Biochemist: The target is the ferrous iron transporter FeoA-like domain-containing protein from Wolinella succinogenes: MKLHELQKGEKAVVKGLPSDQILRERLHSFGIFKESHLEVKEVSLVKATLVVALNQSLMILRSSEAESIEVEKLVS

The starting minibinder is: NNINDPNSPIFQDQLEITKELVVELFNDRHKEEPGLSLEQIIDILMEKMERLYEEAGQKKRFKLSAPSIQKALEERAAAVAAAQ

Backbone model:
């Protein structure tokens, strides 16, 4: 599934990074790599942007960018 | 490219995306609580953003001031009006 499909409070593991090198490097700069654990902290009602948290970082993404990130949802 | 360097492209991109998020959250809060003033909603959002950064363990990134939020709201409203 893609990262933009997650709802507030859901957790996931990154399974695939985008092929776009610029976006991939931006994710790496925030500490987001394959097998990183993410939690969605906020999603606007229109779902145009979302806030994801890692262990020591918070990154804000456009939904269009999150569509290129493959994740596996974690069941708590 | 250092995400803590205000002159880096990565920092500037995240600042713009942060403004987009804040405008969207402002509209959400205004819809939920239409009796709140502009200033009251901005204060609520600034506190929410600070809490999000603290809970993630992130220090000192992309802090927005109340004037910056107000400017971002004005720019978004102008863009919506121009699109109609």
């Amino acid at each position: 599934m893609k990262l933009h499909e997650l709802q507030k409070g859901e957790k996931a593991v990154v399974k695939g990074l985008p092929s776009d090198q610029i976006l991939r490097e931006r994710l790496h700069s925030f500490g987001i790599f394959k097998e990183s654990h993410l939690e969605v902290k906020e999603v606007s009602l229109v779902k145009a942007t979302l806030v994801v948290a890692l262990n020591q970082s918070l990154m804000i993404l456009r939904s269009s960018e999150a569509e290129s990130i493959e994740v596996e949802k974690l069941v708590s | 490219n250092n995400i803590n360097d205000p002159n880096s492209p990565i920092f500037q991109d995240q600042l713009e995306i942060t403004k987009e998020l804040v405008v969207e959250l402002f509209n959400d809060r205004h819809k939920e609580e239409p009796g709140l003033s502009l200033e009251q909603i901005i204060d609520i959002l600034m506190e929410k953003m600070e809490r999000l950064y603290e809970e993630a363990g992130q220090k000192k990134r992309f802090k927005l001031s109340a004037p910056s939020i107000q400017k971002a709201l004005e720019e978004r409203a102008a863009a919506v009006a121009a699109a109609q």

Structural biologist: Every structure here, and every gain, loss or lack of change in binding, is computed rather than measured.

Biochemist: The first trial is D28V. Binder Asp28 lies against target Leu45 and hydrogen-bonds to its backbone. What happens?

Structural biologist: The swap is predicted to impair binding. Valine keeps no steady contact, and its side chain cannot hydrogen-bond, which probably explains the loss.

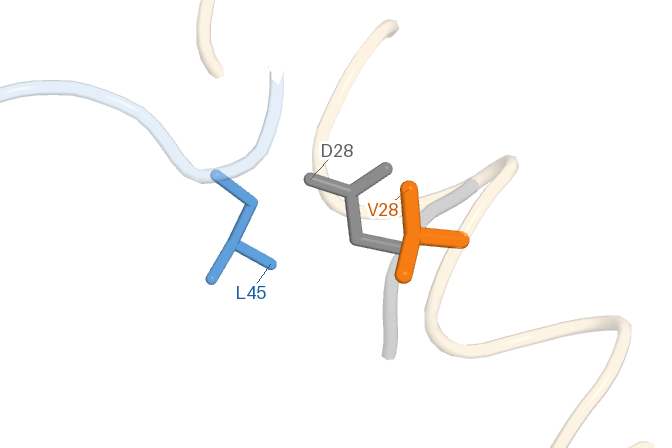
D28V near target Leu45, with the old binder laid onto the new pose; old side chains are gray, new ones orange and target residues blue. In every panel, a dashed line is a polar contact in that particular model; a bond that most other predictions lack is treated as absent in the text.

Biochemist: What about E20D, K48N and L52A? Glu20 and Lys48 form salt bridges with target Arg62 and Glu42 respectively, while Leu52 only grazes the target.

Structural biologist: This variant is far less likely to bind, by the model. It has no reliable pose; the shorter side chains may fail to reach their partners.

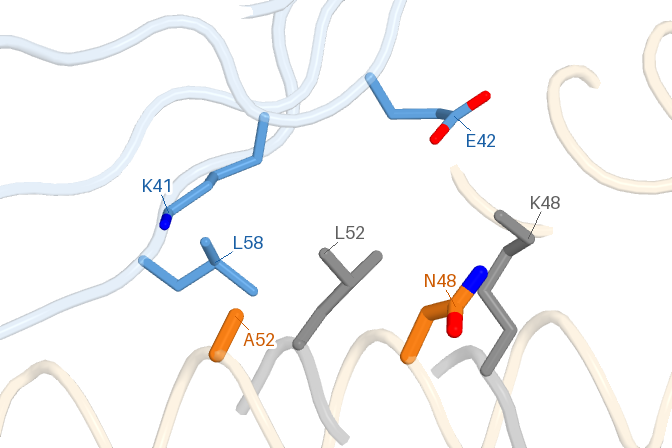
L52A and K48N, with target Lys41, Glu42 and Leu58.

Biochemist: And R29I, E32L and E39K, where none of the original residues steadily touches the target?

Structural biologist: Together they are predicted to improve binding, and this becomes the incumbent. The new residues make no steady contact either. Binder Ile10 and Gln14 gain packing on target Phe30 and Ile60 respectively, but other contacts disappear, leaving the cause unclear.

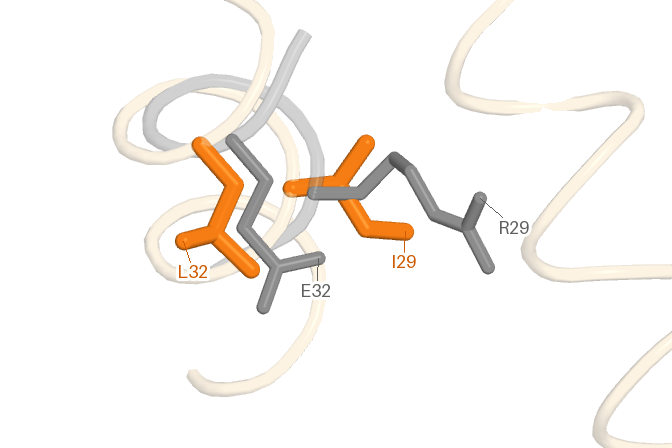
E32L and R29I, with no target residue close enough to draw.

Biochemist: Next come I3Y, E24M and L25I. Ile3 touches target Ser29 and Phe30, Glu24 hydrogen-bonds to target Ser44 and Thr49, and Leu25 meets target Glu42 and Ser44.

Structural biologist: By the model, that design is less likely to bind than the incumbent. Tyr3 retains only target Phe30, Met24 only target Ala48, and Ile25 disengages. Losing the glutamate's hydrogen bonds plausibly contributes.

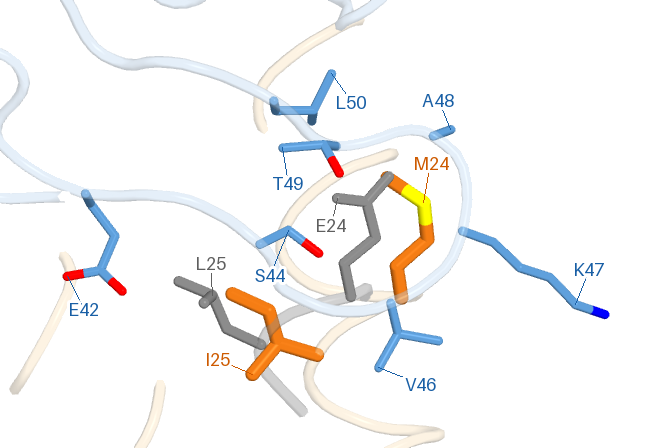
E24M and L25I, with target Glu42, Ser44, Ala48 and Thr49.

Biochemist: How do L21R, L25R and Y53E fare? Besides Leu25, these replace Leu21, which nestles against target Thr49, Val51 and Ile60, and Tyr53, which rests on target Leu58.

Structural biologist: They are predicted to impair binding severely. No dependable pose emerges, perhaps because burying charges against largely nonpolar surface is costly.

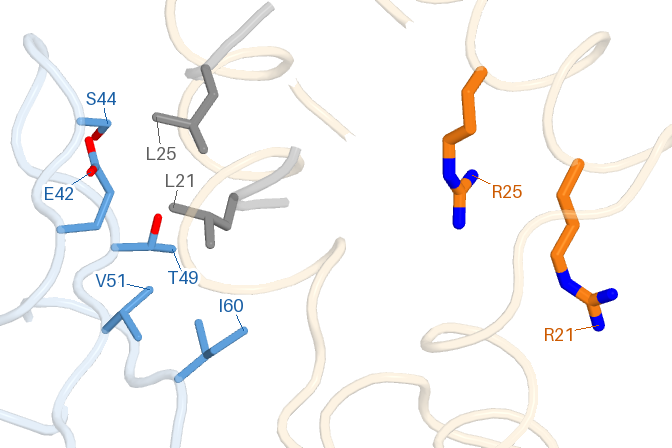
L21R and L25R laid onto the earlier pose, with target Glu42, Ser44, Thr49, Val51 and Ile60.

Biochemist: And E24V, L25G and Y53N? Glu24 and Leu25 both meet target Ser44, and Tyr53 meets target Leu58.

Structural biologist: The model makes this variant much less likely to bind and cannot place it confidently. Valine lacks hydrogen-bonding groups, glycine can loosen a helix, and asparagine offers less packing surface; any could matter.

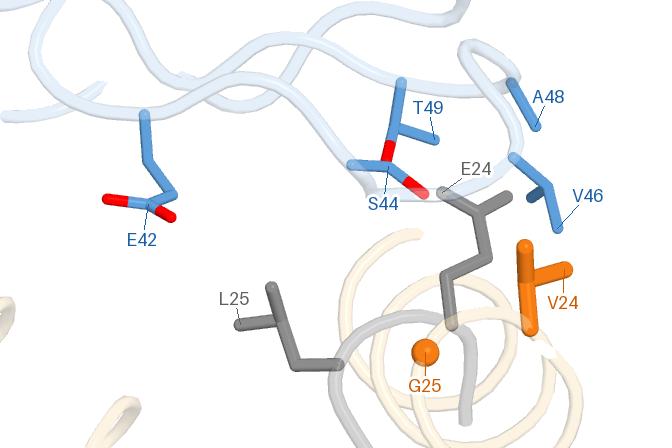
E24V and L25G, with target Glu42, Ser44, Val46, Ala48 and Thr49.

Biochemist: What of I10Y, L21S and Y53V? Ile10 touches target Phe30, Leu21 the patch around target Val51, and Tyr53 target Leu58.

Structural biologist: These are predicted to impair binding greatly. The pose is uncertain, but small, polar serine may leave that patch poorly covered.

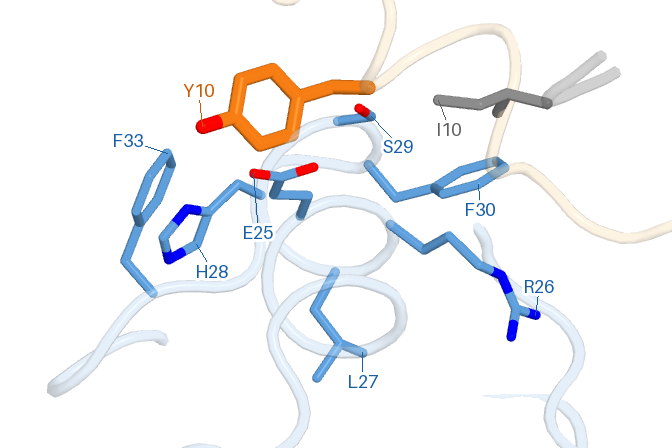
I10Y laid onto the earlier pose, near target Arg26, Ser29 and Phe30.

Biochemist: Now I3K alone, at the loop position touching target Ser29 and Phe30?

Structural biologist: Predicted binding is essentially unchanged, so the incumbent stays. Lysine touches both residues, its hydrocarbon stem probably standing in for isoleucine.

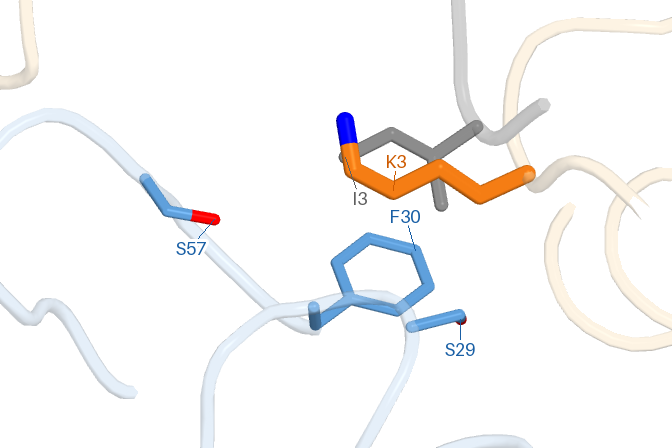
I3K, with target Ser29, Phe30 and Ser57.

Biochemist: And Q14E? Gln14 sits against target Phe30 and Ile60, hydrogen-bonding to the latter's backbone.

Structural biologist: The result is less likely to bind, by the model. Glu14 keeps target Phe30 and gains a salt bridge with target Arg26, but loses target Ile60. The charge pair apparently cannot compensate for glutamine's amide, which can donate a hydrogen bond.

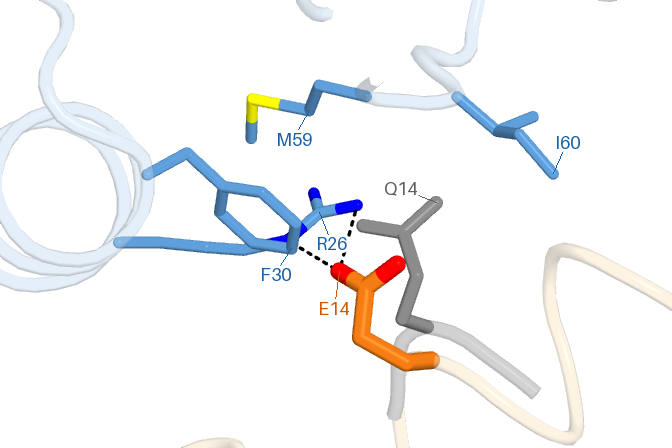
Q14E, with target Arg26, Phe30, Met59 and Ile60.

Biochemist: Next are E24I, L52A and Q58N. Glu24 bonds to target Ser44 and Thr49, Leu52 skims the surface, and Gln58 bonds to the backbone of target Gln56.

Structural biologist: The combination is predicted to impair binding sharply. Ile24 merely brushes target Ala48, and Ala52 target Leu58, whose backbone now bonds to binder Asn58. The missing glutamate network is a likely contributor, though it is not isolated.

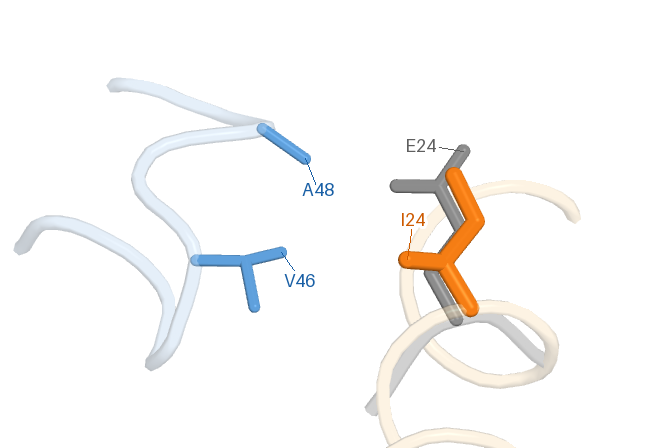
E24I near target Val46 and Ala48, with the old binder laid onto the new pose.

Biochemist: What does D13T do? Asp13 only just reaches target Arg26.

Structural biologist: It makes the design more likely to bind, by the model, and joins the incumbent. Thr13 settles against target Arg26, as do binder Ile10 and Gln14. Packing along this arginine may matter more than offering it an opposite charge.

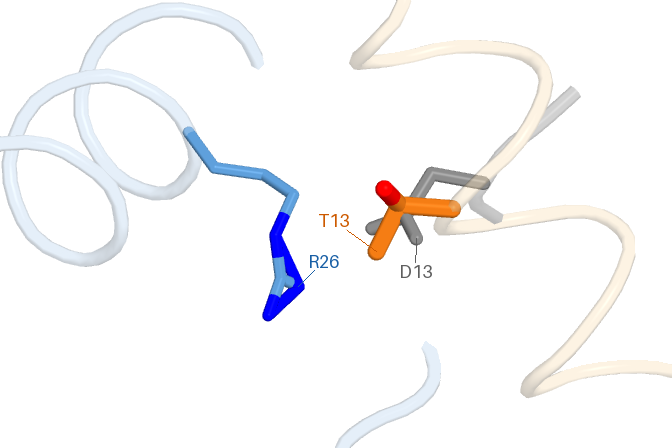
D13T, with target Arg26.

Biochemist: And L25N, where the leucine leans on target Glu42 and Ser44?

Structural biologist: That single swap is predicted to impair binding heavily. Asn25 holds no steady contact, suggesting that this spot needs leucine's nonpolar reach; the differently branched isoleucine also loses contact in its combination trial.

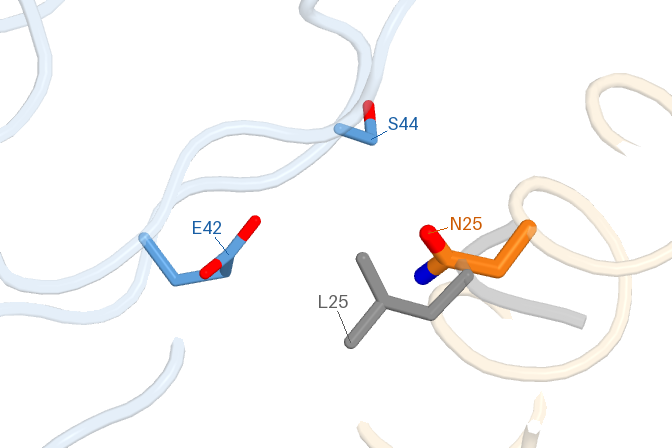
L25N, with target Glu42 and Ser44.

Biochemist: How about N27D? Asn27 has no lasting contact with the target.

Structural biologist: It is predicted to improve binding greatly and is carried forward. Asp27 has no steady contact either, although binder Leu32 now reaches target Leu45. An altered charge balance or helix position might help, but the contacts do not explain so large a gain.

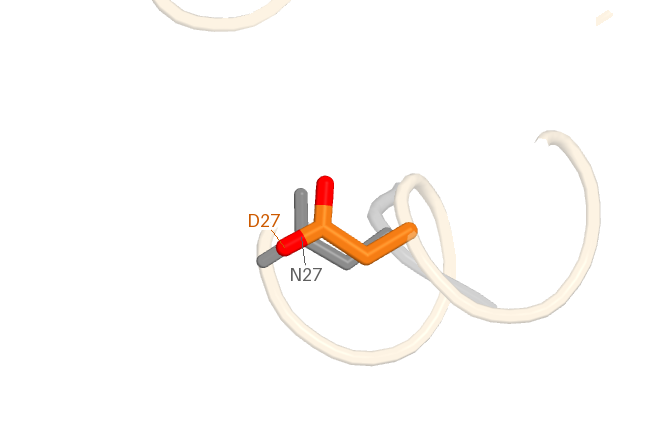
N27D, with no target residue close enough to draw.

Biochemist: Then I3Y, Q14L and R61N? All three original residues touch target Phe30, and Gln14 and Arg61 bond to the target backbone at Ile60 and Leu58 respectively.

Structural biologist: Compared with the incumbent, this is far less likely to bind, by the model. No convincing pose appears, possibly because those backbone bonds help align the binder.

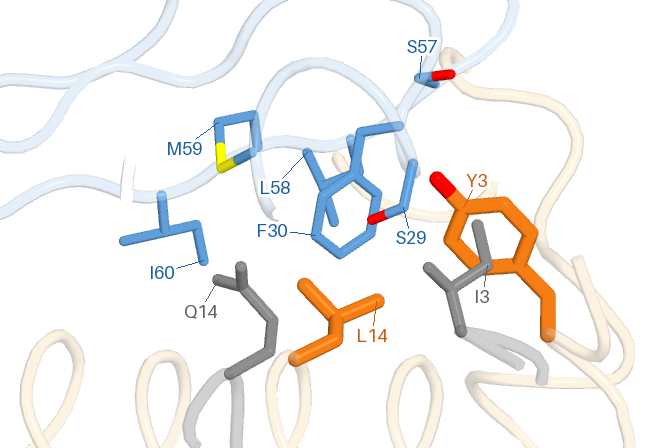
Q14L and I3Y, with target Ser29, Phe30, Leu58 and Ile60.

Biochemist: What about I3R, E24A and L32W? Ile3 contacts target Ser29 and Phe30, Glu24 target Ser44 and Thr49, and Leu32 target Leu45.

Structural biologist: They are predicted to impair binding substantially. Arg3 adds hydrogen bonds to target Ser29 and Ser57, but Ala24 touches only target Lys47, and Trp32 loses contact. The losses presumably outweigh the additions.

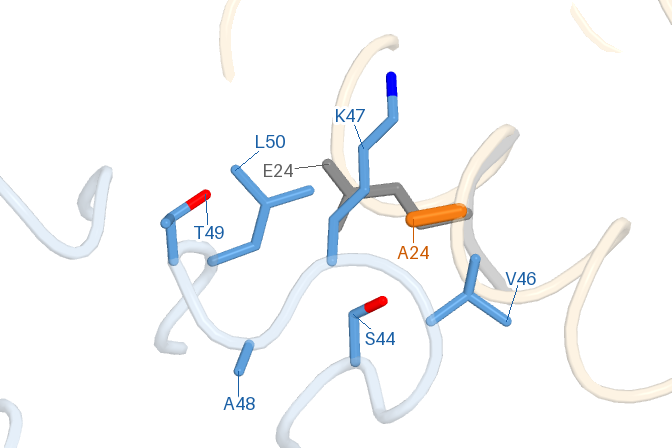
E24A, with target Ser44, Lys47 and Thr49.

Biochemist: And I17M, D28Y and L32K? Ile17 lies across target Ile60, Leu61 and Arg62, while Asp28 and Leu32 meet target Leu45.

Structural biologist: By the model, the design is much less likely to bind. Met17 keeps the same partners, but Tyr28 and Lys32 let go, and binder Leu21 loses target Thr49 and Val51. Releasing the target's Leu45 loop may unsettle neighbouring packing.

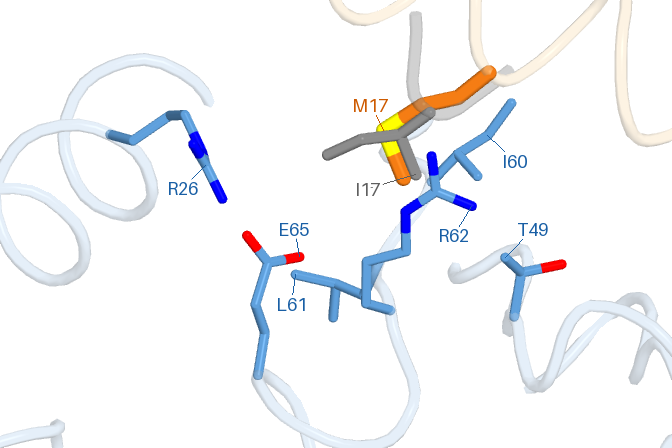
I17M, with target Ile60, Leu61 and Arg62.

Biochemist: How do D28E, L52F and R61I fare? Asp28 holds target Leu45, Leu52 touches target Lys41, and Arg61 engages target Phe30 and Leu58.

Structural biologist: This set is predicted to impair binding. Glu28 preserves its backbone bond and Phe52 adds target Glu42 and Leu58, but Ile61 disengages and binder Leu32 slips off target Leu45. Those losses may cost more than the extra packing returns.

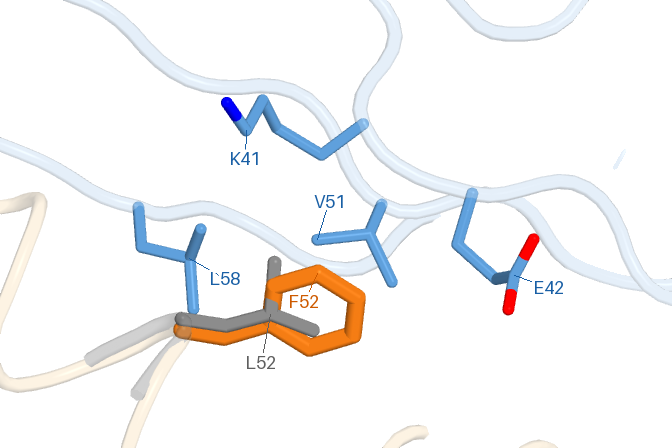
L52F, with target Lys41, Glu42, Val51 and Leu58.

Biochemist: Which design comes out best overall?

Structural biologist: The one carrying D13T, N27D, R29I, E32L and E39K, which by the model is far more likely to bind than the start: NNINDPNSPIFQTQLEITKELVVELFDDIHKLEPGLSLKQIIDILMEKMERLYEEAGQKKRFKLSAPSIQKALEERAAAVAAAQ

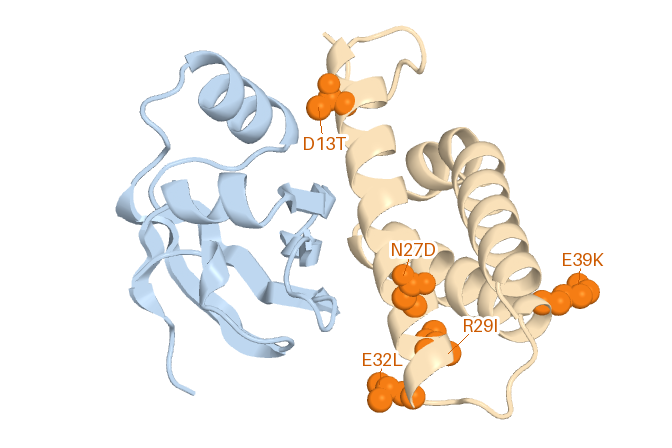
The final complex, with the target pale blue, the binder pale orange and side chains that differ from the start as orange spheres.

Biochemist: So what does this target want from a binder?

Structural biologist: The predictions favor a helix combining nonpolar packing with polar anchors. Binder Ile17 and Leu21 cover the strands around target Ile60, Leu25 meets target Ser44, and Thr13 rests on target Arg26. The anchors are an amide at binder position 14 for the target's Ile60 backbone, glutamate at 24 for target Ser44 and Thr49, and a carboxylate at 28 for the target's Leu45 backbone.

They also favor binder Asp27, for unclear reasons, while position 3 tolerates lysine. Support for keeping binder Leu21, Glu24, Leu32, Tyr53, Arg61 and the salt bridges from Glu20 and Lys48 comes only from combined swaps. The predictions argue against putting polar or charged side chains at 21 and 25, and against trading the hydrogen-bonding anchors for nonpolar ones.